The site on ureidoglycolate lyase from Acetobacteraceae poses a problem of mixed chemistry. It is built mostly from loops, with aliphatic side chains and glycines lying among arginines and acidic residues, so a binder has to cover greasy surface while accommodating charges of both signs. The binder here was a 124-residue nanobody. All structures and changes in binding were computed, and none was confirmed by measurement.

Target sequence: MRSISLRAEAATAENVAPFGTLMGPTAPAPVIRSPFYGDRVALRKPGRFVADDTLEFTVATLERRPLRVVWMERHFLHTQSFFPLGGRPFLMVLAPPGDGELPVLEEARALIFDGSAGLMLHLGTWHEFPLALVDATSLIIAIRRDTARDLQHVQGNEARGPDLDKKDIAARLGVTISVDL

Starting nanobody: EVQLVESGGGVVQPGRSLRLSCAASGFTFRDYYMHWVRQAPGKGLEWIGNIFLNVLIYYNPSLKSLVTISRDDSTNTLYLQMNSLRAEDTAIYYCARSAEFGFPVKGPGGLAYWGKGTLVTVSS

Backbone model:
Amino acid sequence: MRSISLRAEAATAENVAPFGTLMGPTAPAPVIRSPFYGDRVALRKPGRFVADDTLEFTVATLERRPLRVVWMERHFLHTQSFFPLGGRPFLMVLAPPGDGELPVLEEARALIFDGSAGLMLHLGTWHEFPLALVDATSLIIAIRRDTARDLQHVQGNEARGPDLDKKDIAARLGVTISVDL
Amino acid sequence: EVQLVESGGGVVQPGRSLRLSCAASGFTFRDYYMHWVRQAPGKGLEWIGNIFLNVLIYYNPSLKSLVTISRDDSTNTLYLQMNSLRAEDTAIYYCARSAEFGFPVKGPGGLAYWGKGTLVTVSS
């Protein structure tokens, strides 16, 4: 069993870019002023949410768990997004999209979002479910309806569907994957 | 009870470096943003910066090039490294913790728990 350790890094617009779009005040996008509210409303459009069907908004409340990566999942039919509530930080373990059946762990990163911004994934980005860095951390998750349903049907410690590829990466690659803070 | 105890202050020559420490107890250290604040003689409080988990580190822009904040969560210790010290860096240096669990605070407002401070004198 190999051991792989990922050093956690603060998320930035630059280091998020291979995996998705940083959705917050520091994302690169021009300010669009409201024609109705003048200077009191500034809008930015850092990216386009893509989906082939109806979305749901899930509210997740997380307790800390060991900073080990067992599963990673990816989606091809929507750009799943994660938005913090309450300004609490959270950790994402991410690997870029690729043609293979498994993430390329040498390209994986552990990124800490400081609670001021969310993440909108690219299609095909491998990700572990968010990890809380403090207990009772809440996120809003925008997820494709059928994908959320398919996540509830576990077979062989994994889950699959037309838009869901959730694999036991630790078992399949014979690795112990951890995050160093 | 929350306790924060600064150490490492003293008299130092201009141009030299100094590392301050803050020993924390009475709370779960890793769960909080920890802050450094200083007060020069006759001046108001100047926020230096804060840190969470040795990863999320924010500095007062005017001091960013002069200081490095770090922490060791295994020993509940916060650090301030200061380089190329000048006479204007003479101050009492305080360790502080936010009132709210895990919430980032950019500035001295909302800091509920303070140490007694450690005096740094940069003497010519």

Numbering runs sequentially along each chain, without an antibody scheme. Target residues are labelled as such, and all others are the nanobody's.

## Step 1: Phe103→Leu

In this model, Phe103→Leu appeared to leave the nanobody better at binding, and it became the baseline. The phenylalanine in CDR3 had only grazed target Gly87, whereas leucine settled against it. Tyr58 also gained packing against target Asp114. A glycine offers mostly backbone, which the smaller leucine may have approached more easily than a rigid ring.

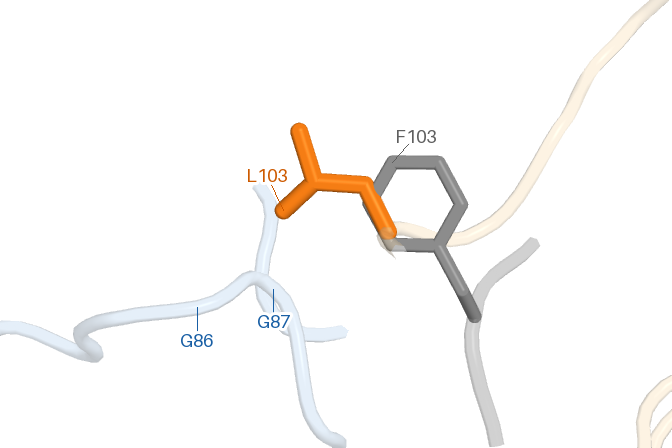
Phe103→Leu beside target Gly86 and Gly87, with the old side chain gray, the new one orange and target residues blue. Each close-up shows one of several predicted models, with close polar atoms joined by dashes; a bond that most other predictions lack is treated as absent in the text.

## Step 2: Phe101→Pro

With Phe101→Pro in place, the target was predicted to be engaged better than by the baseline, so the mutation was kept. This CDR3 position retained its backbone hydrogen bond to target Arg88 but stopped packing against it. Meanwhile, Leu103 reached that arginine and Asp31 met target Val134. Removing the ring may have let the neighbouring residues sit closer.

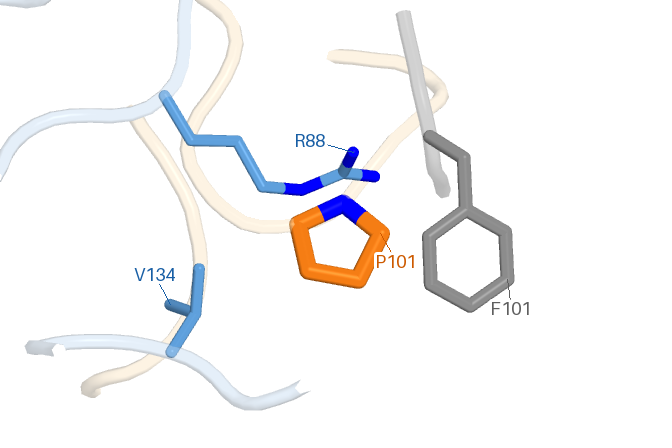
Phe101→Pro near target Arg88 and Val134, with the old binder laid onto the new pose.

## Step 3: Leu53→Pro/Tyr58→Phe/Leu103→Phe

The computed verdict on Leu53→Pro/Tyr58→Phe/Leu103→Phe was greatly reduced binding, and the baseline stood. In CDR2, position 53 traded target Leu133 for target Ile112, while Phe58 lacked the hydroxyl to hydrogen-bond with target Asp114. Phe103 only brushed the loop that leucine had rested on. That reversal of step 1 plausibly contributed, but the blame could not be divided.

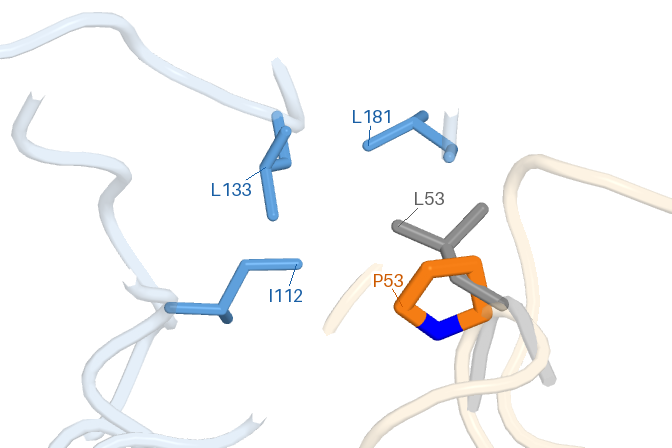
Leu53→Pro with target Ile112, Leu133 and Leu181.

## Step 4: Pro108→Val

Our model estimated that Pro108→Val made little difference to binding, and it was not carried forward. Neither residue held a lasting contact with the target, so this part of CDR3 probably lay outside the working interface.

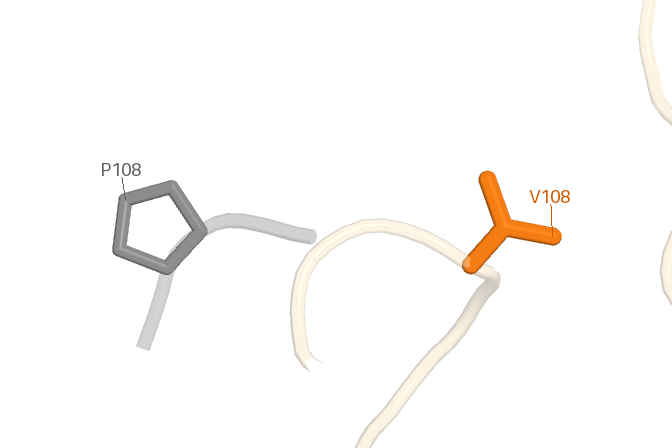
Pro108→Val, with the old binder laid onto the new pose and no target residue near enough to draw.

## Step 5: Val55→Ile/Pro101→Val/Pro104→Leu

Think of Val55→Ile/Pro101→Val/Pro104→Leu as a predicted upgrade to binding; all three entered the baseline. In CDR2, Ile55 kept valine's contacts with target Glu9, Ala10 and Ile112 and, being a carbon longer, reached target Leu181. Val101 preserved the backbone hydrogen bond and added packing against target Val134. Leu104 lay against target Asp114, where proline had made no stable contact.

In exchange, Leu53 let go of target Leu181 and Leu103 of target Arg88. The added aliphatic surface probably outweighed those losses, though no single mutation could be credited.

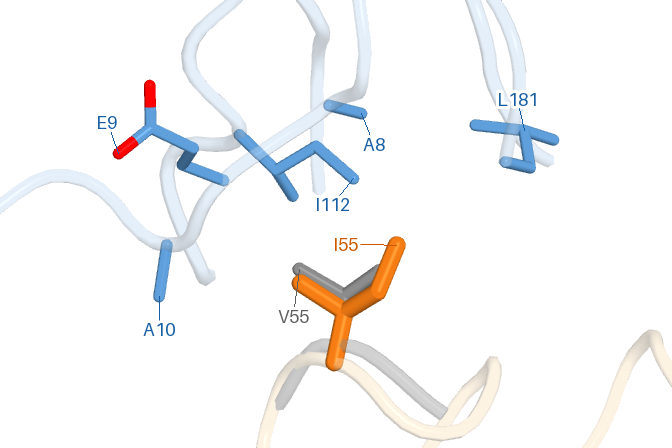
Val55→Ile among target Ala8, Glu9, Ala10, Ile112 and Leu181.

## Step 6: Leu56→Tyr

Here Leu56→Tyr was examined. Predicted binding was sharply diminished, and leucine stayed. This CDR2 residue had nestled against target Ala10, Ile112 and Asp114, but the tyrosine could not be placed reliably. The ring may have been too large, although there were no trustworthy new contacts to show it.

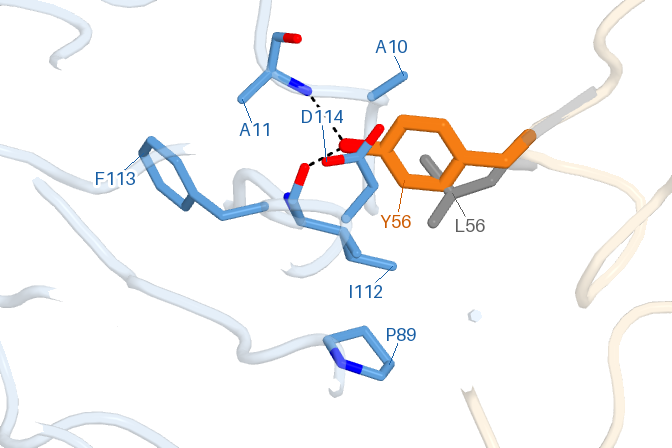
Leu56→Tyr with nearby target residues including Ala10, Ile112 and Asp114.

## Step 7: Phe52→Val

Phe52→Val appeared to leave the modelled nanobody far worse at binding and was dropped. The CDR2 ring had spanned target Pro89, Leu133 and Val134, a hydrophobic patch that valine was apparently too short to reach. Leu103 also came off target Gly87, and a new hydrogen bond from Arg30 to the backbone of target Leu133 did not compensate.

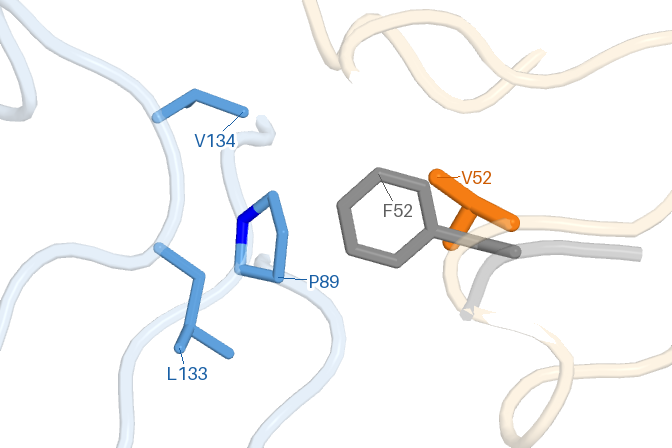
Phe52→Val facing target Pro89, Leu133 and Val134.

## Step 8: Ile55→Phe

With Ile55→Phe, computed engagement was far worse than the baseline's, so isoleucine remained. The ring gained target Ala8 and lost target Leu181. Over in CDR3, Glu100 lost the salt bridge it made to target Arg88 in the baseline, and Leu103 left target Gly87. Such distant losses suggested that extra bulk here shifted how the nanobody sat.

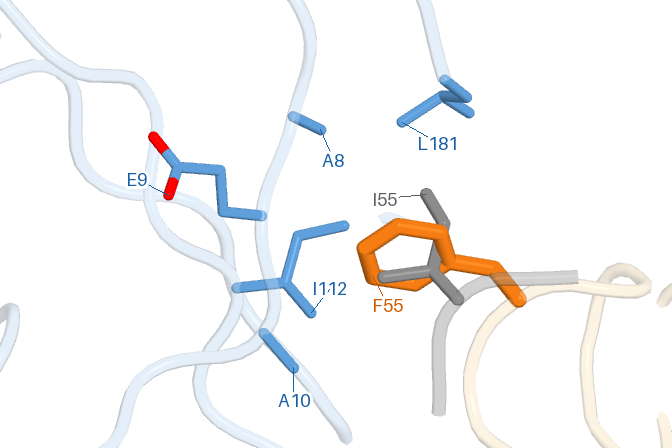
Ile55→Phe among target Ala8, Glu9, Ala10, Ile112 and Leu181.

## Step 9: Arg30→Gln

The verdict on Arg30→Gln was essentially unchanged predicted binding, and the baseline kept its arginine. Arg30 in CDR1 sat close to target Arg64, and glutamine removed that pairing of like charges without forming a contact of its own. The repulsion was probably mild, perhaps because water screened it.

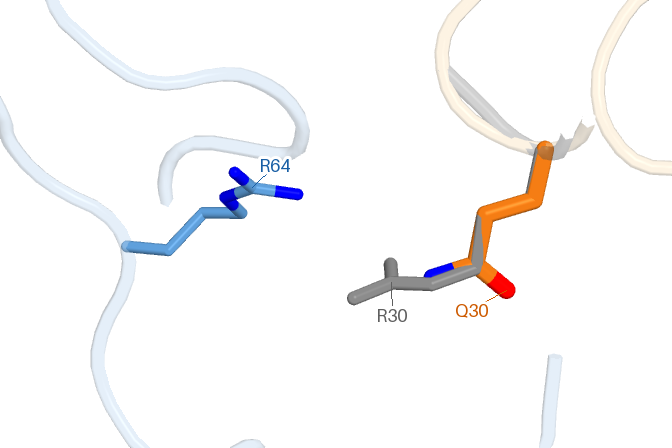
Arg30→Gln near target Arg64.

## Step 10: Arg30→Asp/Tyr33→Asn/Leu56→Ile

The model estimated that Arg30→Asp/Tyr33→Asn/Leu56→Ile diminished binding, and none was kept. Despite its opposite charge, Asp30 formed no steady pair with target Arg64. Asn33 gave up tyrosine's faint touch on target Asp114. Ile56, branching closer to the backbone than leucine, held target Ile112 and Asp114 but lost target Ala10. Poorer packing was a plausible cause, though the mutations were not tested separately.

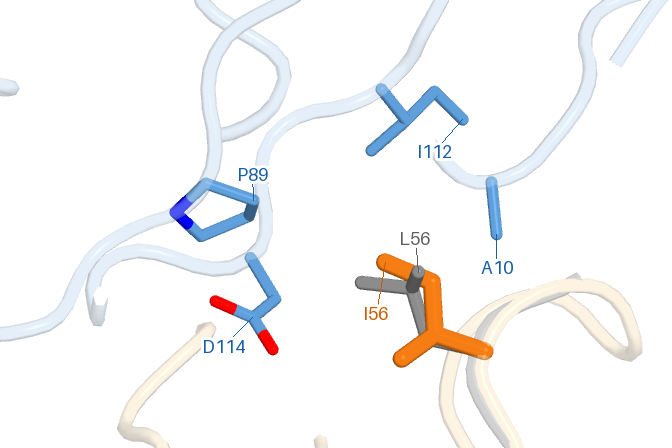
Leu56→Ile with target Ala10, Pro89, Ile112 and Asp114.

## Step 11: Tyr58→Asn

Tyr58→Asn amounted to a roughly neutral mutation for predicted binding and was not adopted. Tyrosine had both hydrogen-bonded to and leaned against target Asp114, while asparagine did neither. A hydrogen bond can be worth little when water serves equally well as a partner, which may have applied here.

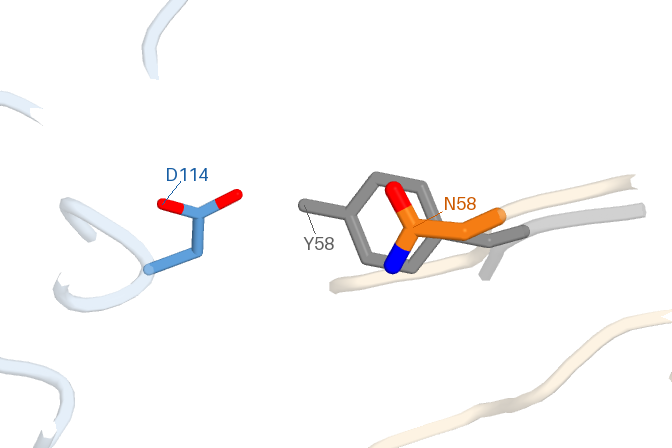
Tyr58→Asn beside target Asp114.

## Step 12: Gly102→Ala

When Gly102→Ala was examined, modelled binding was largely unaffected, and glycine stayed. The added methyl in CDR3 turned glancing contacts with target Pro89 and Val134 into real packing, and Val101 packed against target Arg88. However, that arginine lost its salt bridge with Glu100 and its backbone hydrogen bond with Val101, and Leu103 left target Gly87. Gains and losses seemed to cancel.

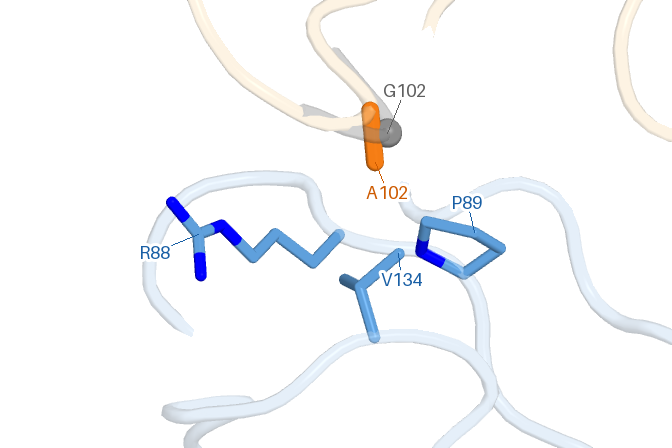
Gly102→Ala with target Arg88, Pro89 and Val134.

## Step 13: Asp31→Trp

In this model, Asp31→Trp left the nanobody much worse at binding, so it was discarded. The CDR1 aspartate had formed a salt bridge with target Arg64 and touched target Val134. Tryptophan lost both and lay against target Leu133, while Phe52 lost its hold on target Leu133 and Val134. The indole probably cost a charge pair and disturbed the neighbouring packing at once.

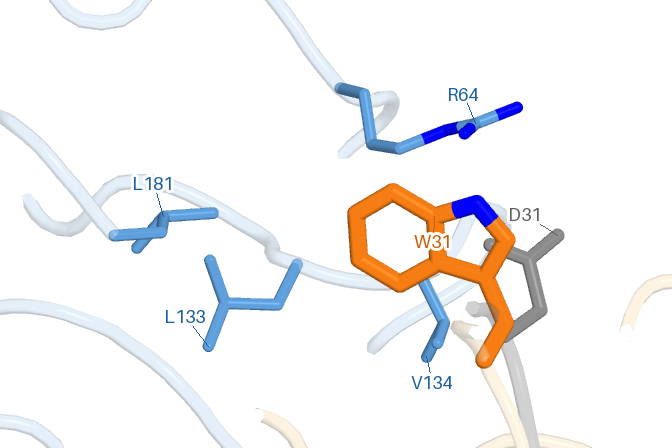
Asp31→Trp with target Arg64, Leu133, Val134 and Leu181.

## Step 14: Ile55→Lys

With Ile55→Lys in place, the target was expected to be engaged less well, and the baseline held. Lysine still packed against target Ile112 and Leu181 and hydrogen-bonded to the backbone of target Ala8. But it lost target Glu9 and Ala10 and brought a positive charge near target Arg7, and the Glu100 salt bridge disappeared. Lost contacts and repulsion likely outweighed the new bond.

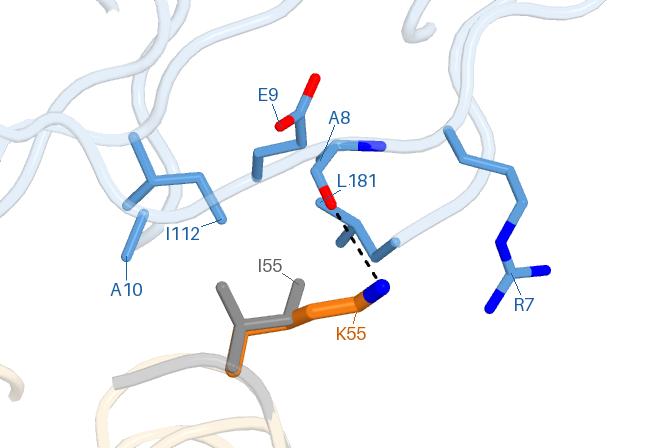
Ile55→Lys with target residues including Arg7, Ala8, Ile112 and Leu181.

## Step 15: Arg30→Gln/Leu103→Gln/Leu104→Tyr

The model's verdict on Arg30→Gln/Leu103→Gln/Leu104→Tyr was reduced binding, and the set was dropped. Gln30 barely reached target Arg64, Gln103 lost leucine's contact with target Gly87, and Tyr104 only skimmed target Gly87 and Asp114. Leu53 also slipped off target Leu133. Since Arg30→Gln alone had been neutral, replacing one or both CDR3 leucines was the likelier cause.

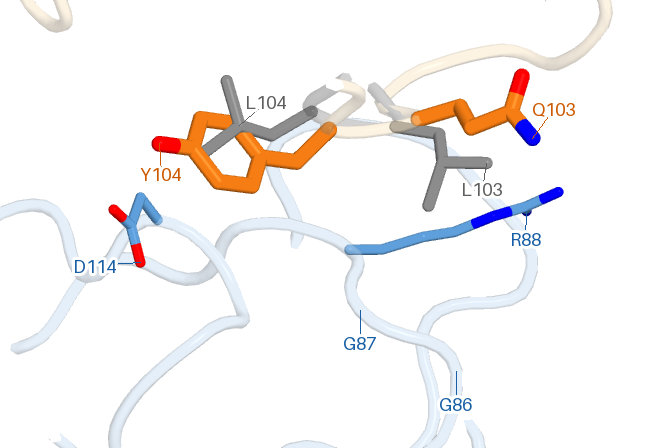
Leu104→Tyr and Leu103→Gln near target Gly86, Gly87, Arg88 and Asp114.

## Step 16: Ile55→Tyr

Our model estimated that Ile55→Tyr greatly diminished binding, leaving the baseline as it was. Tyrosine reached target Ala8 and hydrogen-bonded to the backbone of target Asp180, but gave up target Glu9 and Ala10. Leu53 and Leu103 lost their packing too. Both rings tried here fared worse than flexible lysine, which suggested that shape mattered even more than hydrophobicity.

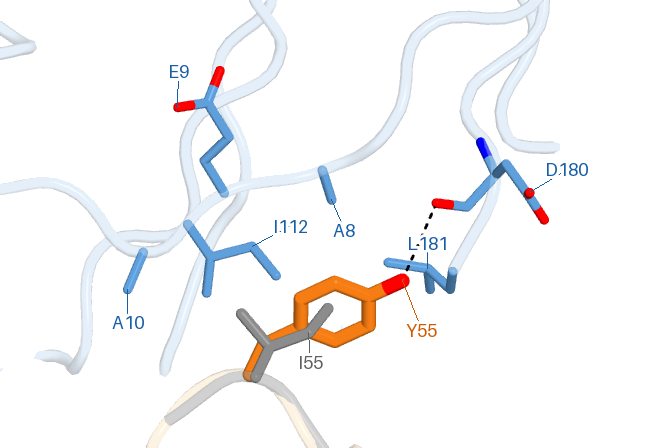
Ile55→Tyr among target Ala8, Glu9, Ala10, Ile112, Asp180 and Leu181.

## Step 17: Glu100→Trp

Think of Glu100→Trp as a predicted downgrade to binding; it was not kept. Glutamate had paired with target Arg88, whereas tryptophan found no stable partner. Losing the salt bridge with nothing in return probably explained the drop, since in step 12 the same loss had come with new packing and was tolerated.

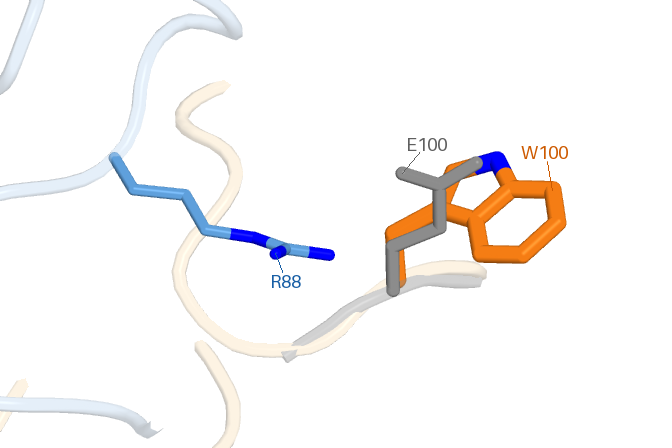
Glu100→Trp beside target Arg88.

## Step 18: Phe52→Leu/Gly102→Ala/Leu104→Pro

Here Phe52→Leu/Gly102→Ala/Leu104→Pro was examined. Computed binding fell steeply, and the baseline was retained. Leu52 kept target Pro89 but not target Leu133 or Val134, and Pro104 gave up target Asp114. Ala102 again added packing while the polar links to target Arg88 vanished. Because Gly102→Ala alone had been neutral, suspicion fell on the other two, and step 7 gave reason to suspect the missing ring.

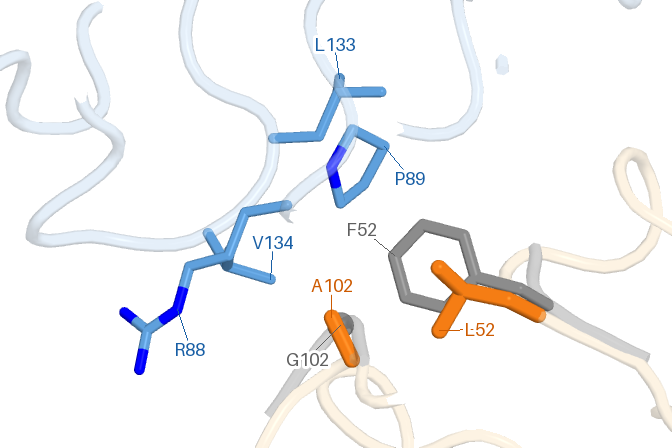
Gly102→Ala and Phe52→Leu with target Arg88, Pro89, Leu133 and Val134.

## The best design and what the target favored

The best design was the one from step 5, differing from the start by Val55→Ile/Phe101→Val/Phe103→Leu/Pro104→Leu. It was predicted to bind far better than the start, with moderate confidence in its modelled interface.

Final sequence: EVQLVESGGGVVQPGRSLRLSCAASGFTFRDYYMHWVRQAPGKGLEWIGNIFLNILIYYNPSLKSLVTISRDDSTNTLYLQMNSLRAEDTAIYYCARSAEVGLLVKGPGGLAYWGKGTLVTVSS

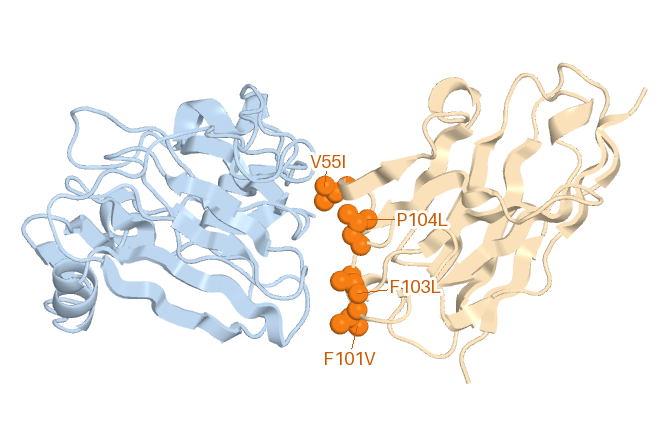
The whole final complex, with the target pale blue, the nanobody pale orange and side chains that differ from the start as orange spheres.

The predictions favored a closely fitted hydrophobic CDR2. That meant an aromatic ring at 52 across target Pro89, Leu133 and Val134, with isoleucine at 55 and leucine at 56 against target Ala10 and Ile112. They also favored acids at 31 and 100, facing target Arg64 and Arg88 respectively. In CDR3 they preferred modest aliphatic side chains at 101, 103 and 104, although the support for Val101 and Leu104 came only from combined mutations. Positions 30, 58, 102 and 108 each tolerated the single substitution tried.

The changes to avoid, on these predictions, were rings at 55 or 56, lysine at 55, a smaller residue at 52, and tryptophan in place of either acid. A new hydrogen bond did not rescue the variants that gained one while losing their packing.